Interviewer: This site on a RES domain-containing protein mixes charged side chains with aromatic and aliphatic ones. How does a nanobody cover the greasy parts while satisfying the polar groups it buries?

The target is: MHAFRLTDAKYASTAFDGEGARRFGGRWNHRGSAVAYTSESLALATLEQLVHVAAGIPLNNRVAIRVDIPPELPIRTILPDQLPEDWRRVDGLRALKTLGSEWLLSQESALLRVPSVIIPSEFNLLINPAHPDLERLHFHPPEPFEFDPRLLS

The starting nanobody is: QVQLQESGGGLVQPGGSLRLSCAASGFTIDGFAMGWFRQAPGKEREFVAASISSVDSTNYADSVKGRFTISTDNAKNTVYLQMNSLNSGDTAVYYCAADRADFYNEFYGKDPDYWGQGTQVTVSS

Structure prediction before any mutation:
Amino acid sequence: MHAFRLTDAKYASTAFDGEGARRFGGRWNHRGSAVAYTSESLALATLEQLVHVAAGIPLNNRVAIRVDIPPELPIRTILPDQLPEDWRRVDGLRALKTLGSEWLLSQESALLRVPSVIIPSEFNLLINPAHPDLERLHFHPPEPFEFDPRLLS
Amino acid sequence: QVQLQESGGGLVQPGGSLRLSCAASGFTIDGFAMGWFRQAPGKEREFVAASISSVDSTNYADSVKGRFTISTDNAKNTVYLQMNSLNSGDTAVYYCAADRADFYNEFYGKDPDYWGQGTQVTVSS
């Protein structure tokens, strides 16, 4: 199994330390706990970035980082039908942050598979950088990534 | 083209209040991590506050917690910094900054993509 993180090249060396999420929180974590966010496909990672950028603003200087996950590692999966009805709206963010933060504190797995708010039948993958199984993941070198120009116009 | 325009700086007494504004154009602030930084004479630019609307998150430097509040008005495409209980250590040029919202929370407060020109805040008796 593998996952991808698509990020600005300036953050490539720290892409998986989870420090941004620790400092600011994220969709699936309250502030205070480190977690790294990835997508199960590079296409999903691309869409996740495109929905946060105003039309016509370039997404330059990107790198893609592949992560290989040994098939024997435990992965907890949250399915969309296990979430509150409003989980895709801003009002539902608190429930998501609580679920992810409880998973982080539990240490039950290094990996949490969560539905994408963009494409709910597809999954993003959360990585707990404080979990012992982190050292069993294989992080590939960053590779330059270019959006197709038609996606940005 | 991305532009950030700060306003609201000025001279204020210790213990006083100011509200800074940053009007953004060329992008919608709800897709960005928006922040405030400051630079005092002879010092490095330092993080003050940030807001990431897409995940309903704010954070503050320890030196301003409880005194400063960052907020946004998406309809006006404007981010604010309410500064209360000001002291001489708050004297600086204040900069609005924006970084593309990484859906994965990569705004670390050190190297935002876009900067305003700054507004001077001076706290003196």

Designer: Swaps let us explore that, each mutant being compared with the running best. Every structure here is predicted, and every verdict on binding is computed from those models, not measured. Numbering is sequential along each chain, not an antibody scheme.

Interviewer: What happens with T28D, F107M and Y108L?

Designer: Binder Thr28 grazes target Ala54. In CDR3, Phe107 rests on target Phe24, and Tyr108 on target Tyr11, Glu19 and Gly20. The mutant ranks about the same, so the starting design stays. Asp28 and Met107 keep those partners, while Leu108 shifts to target Arg23 and Phe24, perhaps trading one patch for another.

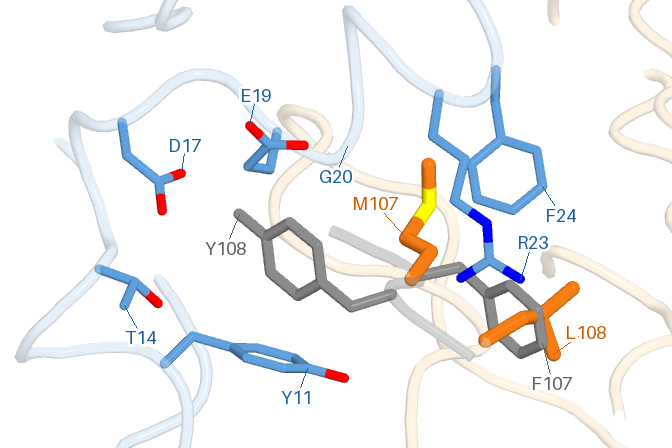
Y108L and F107M near target Tyr11, Glu19, Arg23 and Phe24, with old side chains gray, new ones orange and target residues blue. Throughout, dashed lines are the polar contacts of just the one model drawn; the text goes by what most predictions agree on, which may be fewer bonds.

Interviewer: And G31Y, V55I and E106D?

Designer: Gly31 brushes target His52. Val55 lies against target Gly26 and Arg27, its backbone hydrogen-bonded to Lys97. Glu106 forms a salt bridge with target Arg5 and hydrogen-bonds to Thr7 and Tyr11. Predicted affinity increases, making this the running best. Tyr31 now leans on His52, Ile55 keeps valine's contacts, and Asp106 still engages Arg5, Thr7 and Tyr11. Added packing or the shorter acid could be responsible.

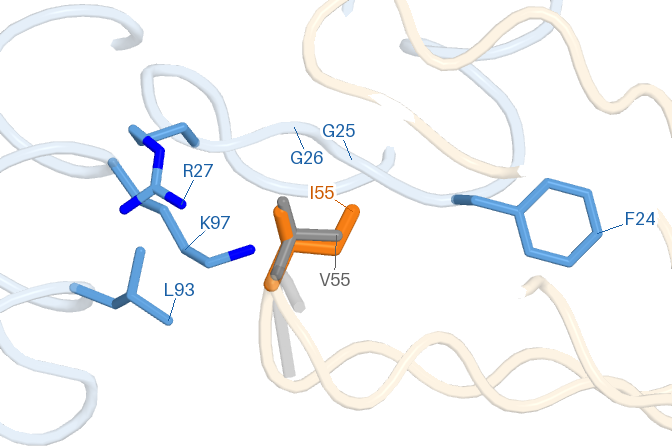
V55I beside target Gly26, Arg27 and Lys97.

Interviewer: What about D99E, P112V and D113S?

Designer: Asp99 and Asp113 both pair with target Lys10, which Pro112 skims, and Asp99 also hydrogen-bonds to target Tyr11. This mutant ranks far worse. None of the new residues holds a steady contact. Salt bridges appear from binder Asp102 to target Arg62 and binder Asp111 to Lys10, but apparently cannot replace the original arrangement.

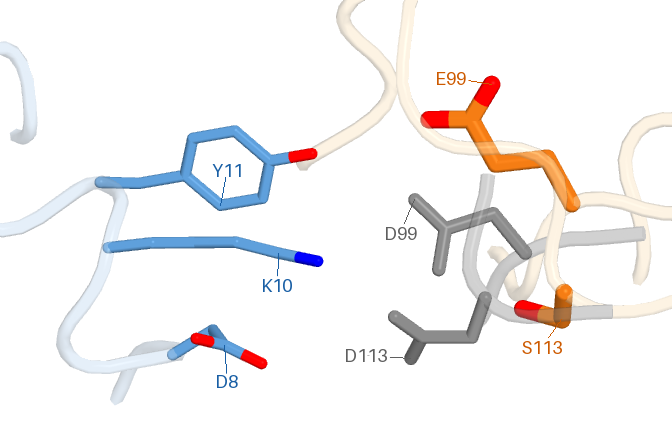
D99E and D113S near target Asp8, Lys10 and Tyr11.

Interviewer: How does D106Q fare alone?

Designer: Asp106 has its salt bridge to target Arg5, plus the Thr7 and Tyr11 contacts. Predicted affinity is essentially unchanged, and aspartate stays. Glutamine gives up the salt bridge but keeps the other partners and hydrogen-bonds to the backbone of target Asp8, which may compensate.

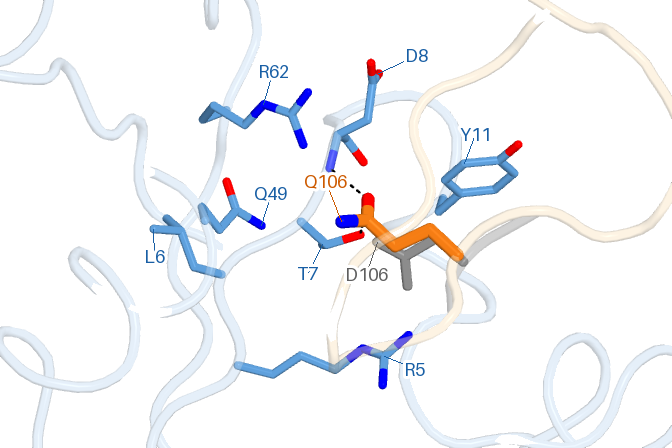
D106Q among target Arg5, Thr7, Asp8 and Tyr11.

Interviewer: What does Y108H do?

Designer: In the running best, Tyr108 covers target Tyr11, Thr14, Glu19 and Gly20, with hydrogen bonds to Thr14, Asp17 and, through its backbone, Arg23. The mutant outperforms it in silico, so histidine carries forward. His108 drops Thr14 and Asp17 and keeps the rest, while binder Asn105 gains packing against target Tyr37. The smaller ring may let the loop settle better, though the contacts alone don't explain the gain.

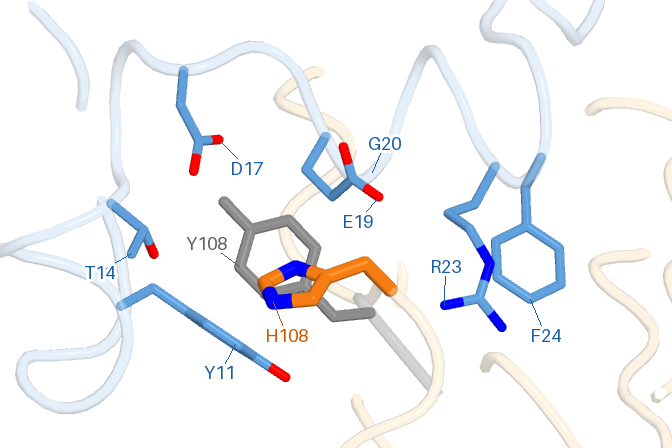
Y108H with target Tyr11, Thr14, Asp17, Glu19 and Gly20.

Interviewer: And D106E, restoring the starting residue?

Designer: Asp106 still engages target Arg5, Thr7 and Tyr11. Predicted affinity decreases sharply. Glu106 hardly reaches Arg5, and binder Tyr104 loses its hold on target Arg5 and Thr38. Length alone cannot explain this, since glutamine is tolerated and glutamate makes good contacts in the starting design. Perhaps the longer acid fits poorly in the loop as it now sits, with His108.

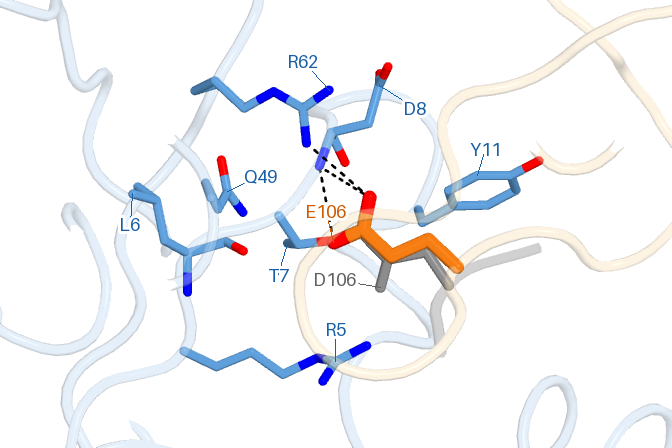
D106E near target Arg5, Thr7 and Tyr11.

Interviewer: Next door, what about N105E?

Designer: Asn105 nestles against target Ala21 and Tyr37. The swap is expected to hurt badly. Glu105 only grazes target Arg5, and binder Tyr104 loses target Thr38, Ser39 and Ala45. A longer, charged side chain probably cannot occupy this spot, and dislodges its neighbor.

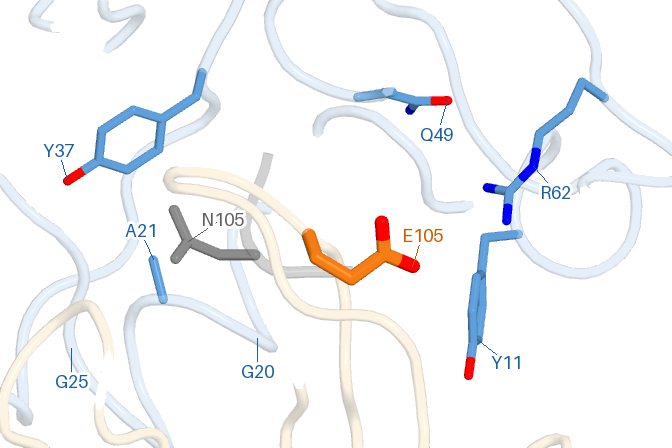
N105E near target Ala21, Gly25 and Tyr37.

Interviewer: What comes of D102P, Y104G and D113E?

Designer: Asp102 hydrogen-bonds to target Gln49, and Asp113 pairs with target Lys10. Tyr104 sits among target Arg5, Tyr37, Thr38, Ala45, Glu48 and Gln49, hydrogen-bonding to Ser39. The mutant underperforms in silico. Gly104 retains only a backbone bond to Arg5, Pro102 rests against Gln49, and Glu113 loses the salt bridge while remaining near the like charge of target Asp8. Removing the ring is a plausible cause, but it isn't isolated.

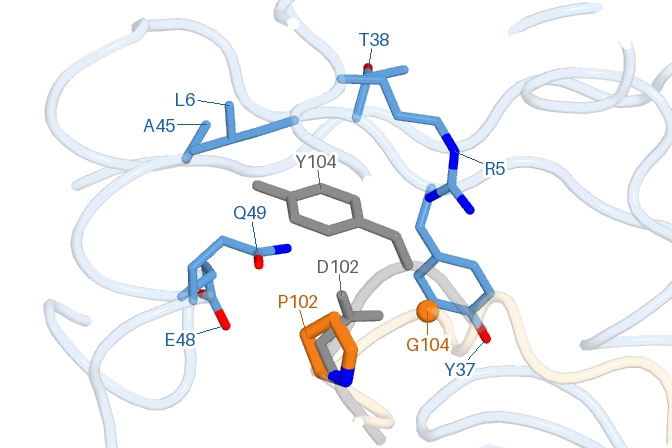
Y104G and D102P with target Arg5, Tyr37, Thr38 and Gln49.

Interviewer: How about Y31L, T58I and N59L?

Designer: Binder Tyr31 lies on target His52, and Thr58 bonds through its backbone to target Arg31. Asn59 touches target Phe24 and hydrogen-bonds to the Arg23 backbone. This mutant ranks better and becomes the running best. Binder Leu59 packs against Arg23 and Phe24, Ile58 keeps the backbone bond, and Leu31 merely skims the His52 region. New hydrogen bonds link binder Ser57 to target Arg31 and binder Arg100 to the His52 backbone. More nonpolar cover around Phe24 may help, though no single swap can take the credit.

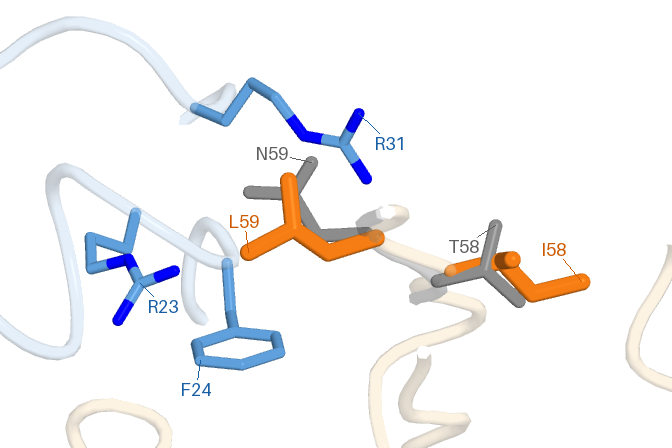
N59L and T58I beside target Arg23, Phe24 and Arg31.

Interviewer: What follows from I58N, D99G and R100P?

Designer: Ile58 has that backbone bond, and Asp99 holds target Lys10 and Tyr11. Arg100 bonds to the backbones of target His52 and Pro58 and lies along target Leu59. There is a large decrease in predicted affinity. Asn58 preserves its bond, but Gly99 has no stable partner and Pro100 only brushes the target. The damage probably comes from positions 99 and 100, where glycine and proline may also reshape the loop.

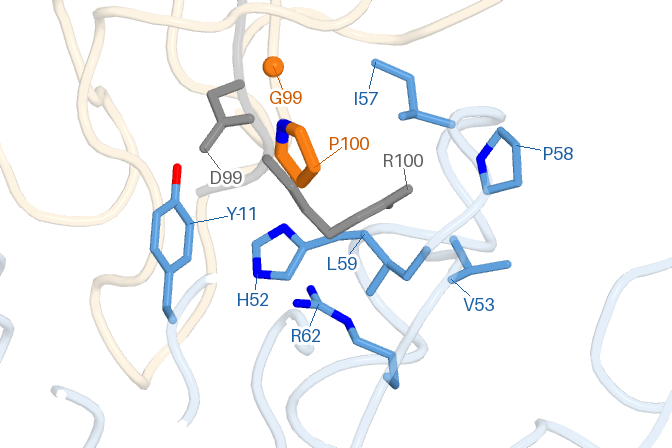
R100P and D99G near target Tyr11, His52, Pro58 and Leu59.

Interviewer: And S57D, L59D and F107L?

Designer: Binder Ser57, Leu59 and Phe107 all meet target Phe24, with Ser57 also reaching target Arg31 and Leu59 target Arg23. The mutant ranks far worse. No reliable bound arrangement is predicted, so new contacts can't be read. Placing acids around an aromatic ring could be costly, because they must shed water.

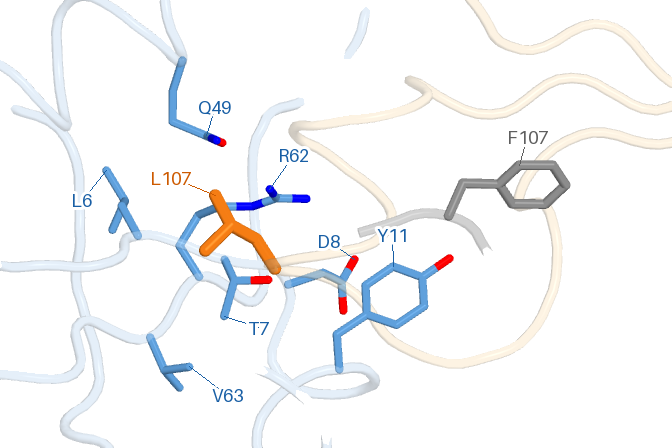
F107L, with the mutant laid onto the earlier design's pose, shown with target Thr7, Tyr11, Gln49 and Arg62.

Interviewer: What about L31P, F107G and H108S?

Designer: Leu31 lightly touches target Val51 through Ala54, Phe107 rests on target Phe24, and His108 engages target Glu19, Gly20 and Arg23. Together the swaps are expected to hurt greatly. Pro31 gains packing on target His52, but Gly107 loses contact and Ser108 just grazes Arg23 and Phe24. Binder Asp99 also loses its salt bridge. Stripping both rings likely leaves this stretch of CDR3 unsupported.

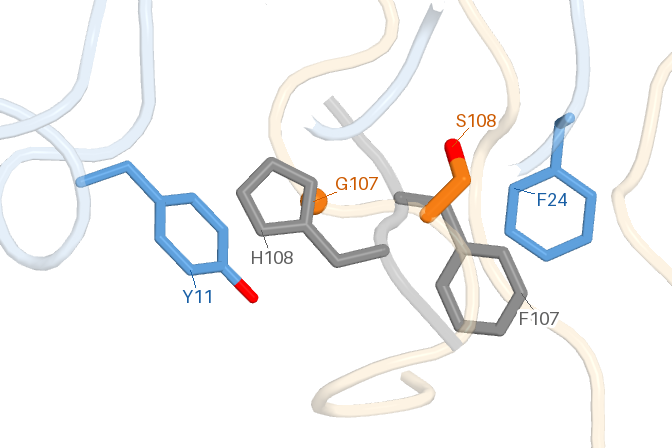
H108S and F107G, with the old binder laid onto the new pose, near target Tyr11 and Phe24.

Interviewer: How does F103L compare?

Designer: Phe103 contacts target Tyr37, Glu48 and Asn124. With leucine, the design ranks worse. Only the Glu48 contact survives, and binder Tyr104 loses some packing too. Leucine is hydrophobic, but seems too small to span the surface the flat ring covers.

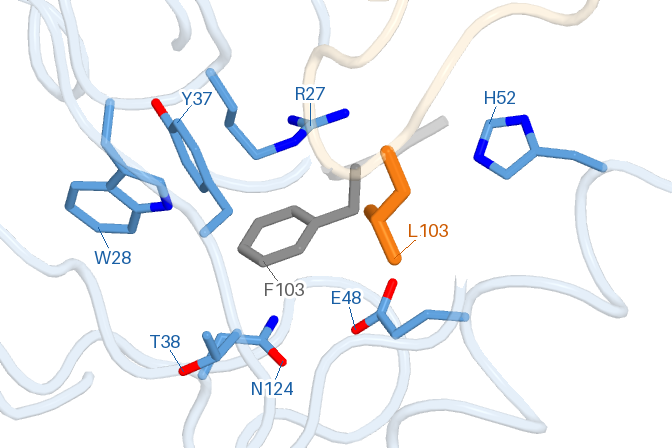
F103L among target Tyr37, Glu48 and Asn124.

Interviewer: What happens with L31W, S54P and D111E?

Designer: Leu31 skims the stretch around target His52, Ser54 brushes target Arg27 and Leu93, and Asp111 bonds through its backbone to target Lys10. The mutant underperforms severely in silico. Its placement on the target is too uncertain for contacts to explain why. Tryptophan's bulk or proline's constraint on CDR2 are possibilities.

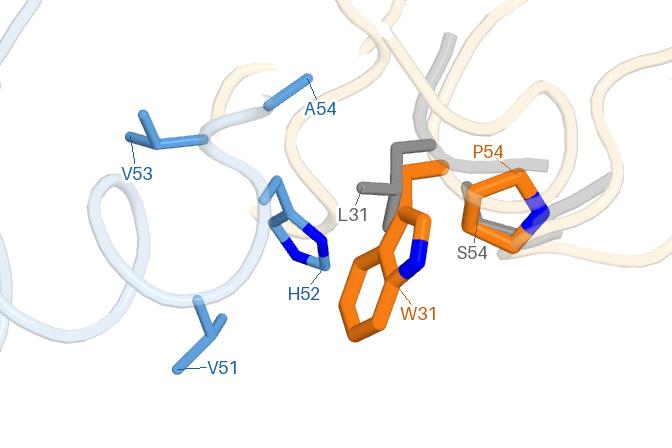
L31W and S54P, shown with target Val51, His52, Val53 and Ala54.

Interviewer: And D56E?

Designer: Asp56 makes glancing contact with target Leu93 and Lys97. The ranking holds about level, so aspartate stays. Glu56 reaches target Val90 and Leu93, but this apparently peripheral packing seems to add little.

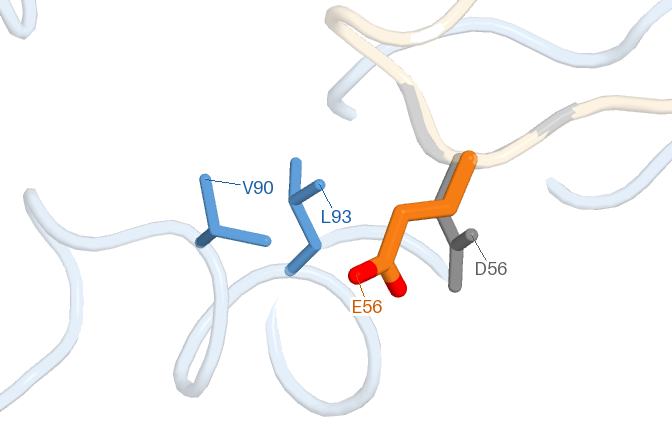
D56E beside target Val90 and Leu93.

Interviewer: Which design comes out best overall?

Designer: The one carrying G31L, V55I, T58I, N59L, E106D and Y108H relative to the start. It ranks far better than the starting nanobody, and its interface is predicted with confidence.

Its sequence is: QVQLQESGGGLVQPGGSLRLSCAASGFTIDLFAMGWFRQAPGKEREFVAASISSIDSILYADSVKGRFTISTDNAKNTVYLQMNSLNSGDTAVYYCAADRADFYNDFHGKDPDYWGQGTQVTVSS

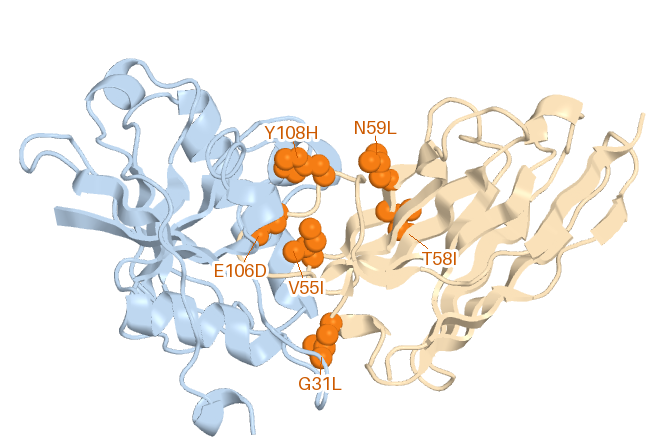
The whole final complex, with the target pale blue, the binder pale orange and side chains that differ from the start as orange spheres.

Interviewer: So what does this target want from a binder?

Designer: The predictions favor an interface carried largely by CDR3. They prefer aromatic rings at binder positions 103 and 104 against the surface around target Tyr37 and Glu48, followed by a compact, neutral Asn105. Position 106 suits aspartate facing target Arg5 and Thr7, with glutamine comparable where it is tried. Histidine beats tyrosine at 108, beside target Glu19 and Gly20. Binder Asp99 and Asp113 supply charge partners for target Lys10.

They also favor nonpolar cover for target Phe24, from binder Phe47, Ala50, Ile52, Leu59 and Phe107, although the evidence there comes from contacts and combined swaps.

The clearest things to avoid are glutamate at 105 or 106 and leucine at 103, each of which lowers predicted affinity alone. Less directly, the predictions argue against acids around Phe24, disturbing the partners of Lys10, and replacing CDR3's contacting side chains with glycine or proline.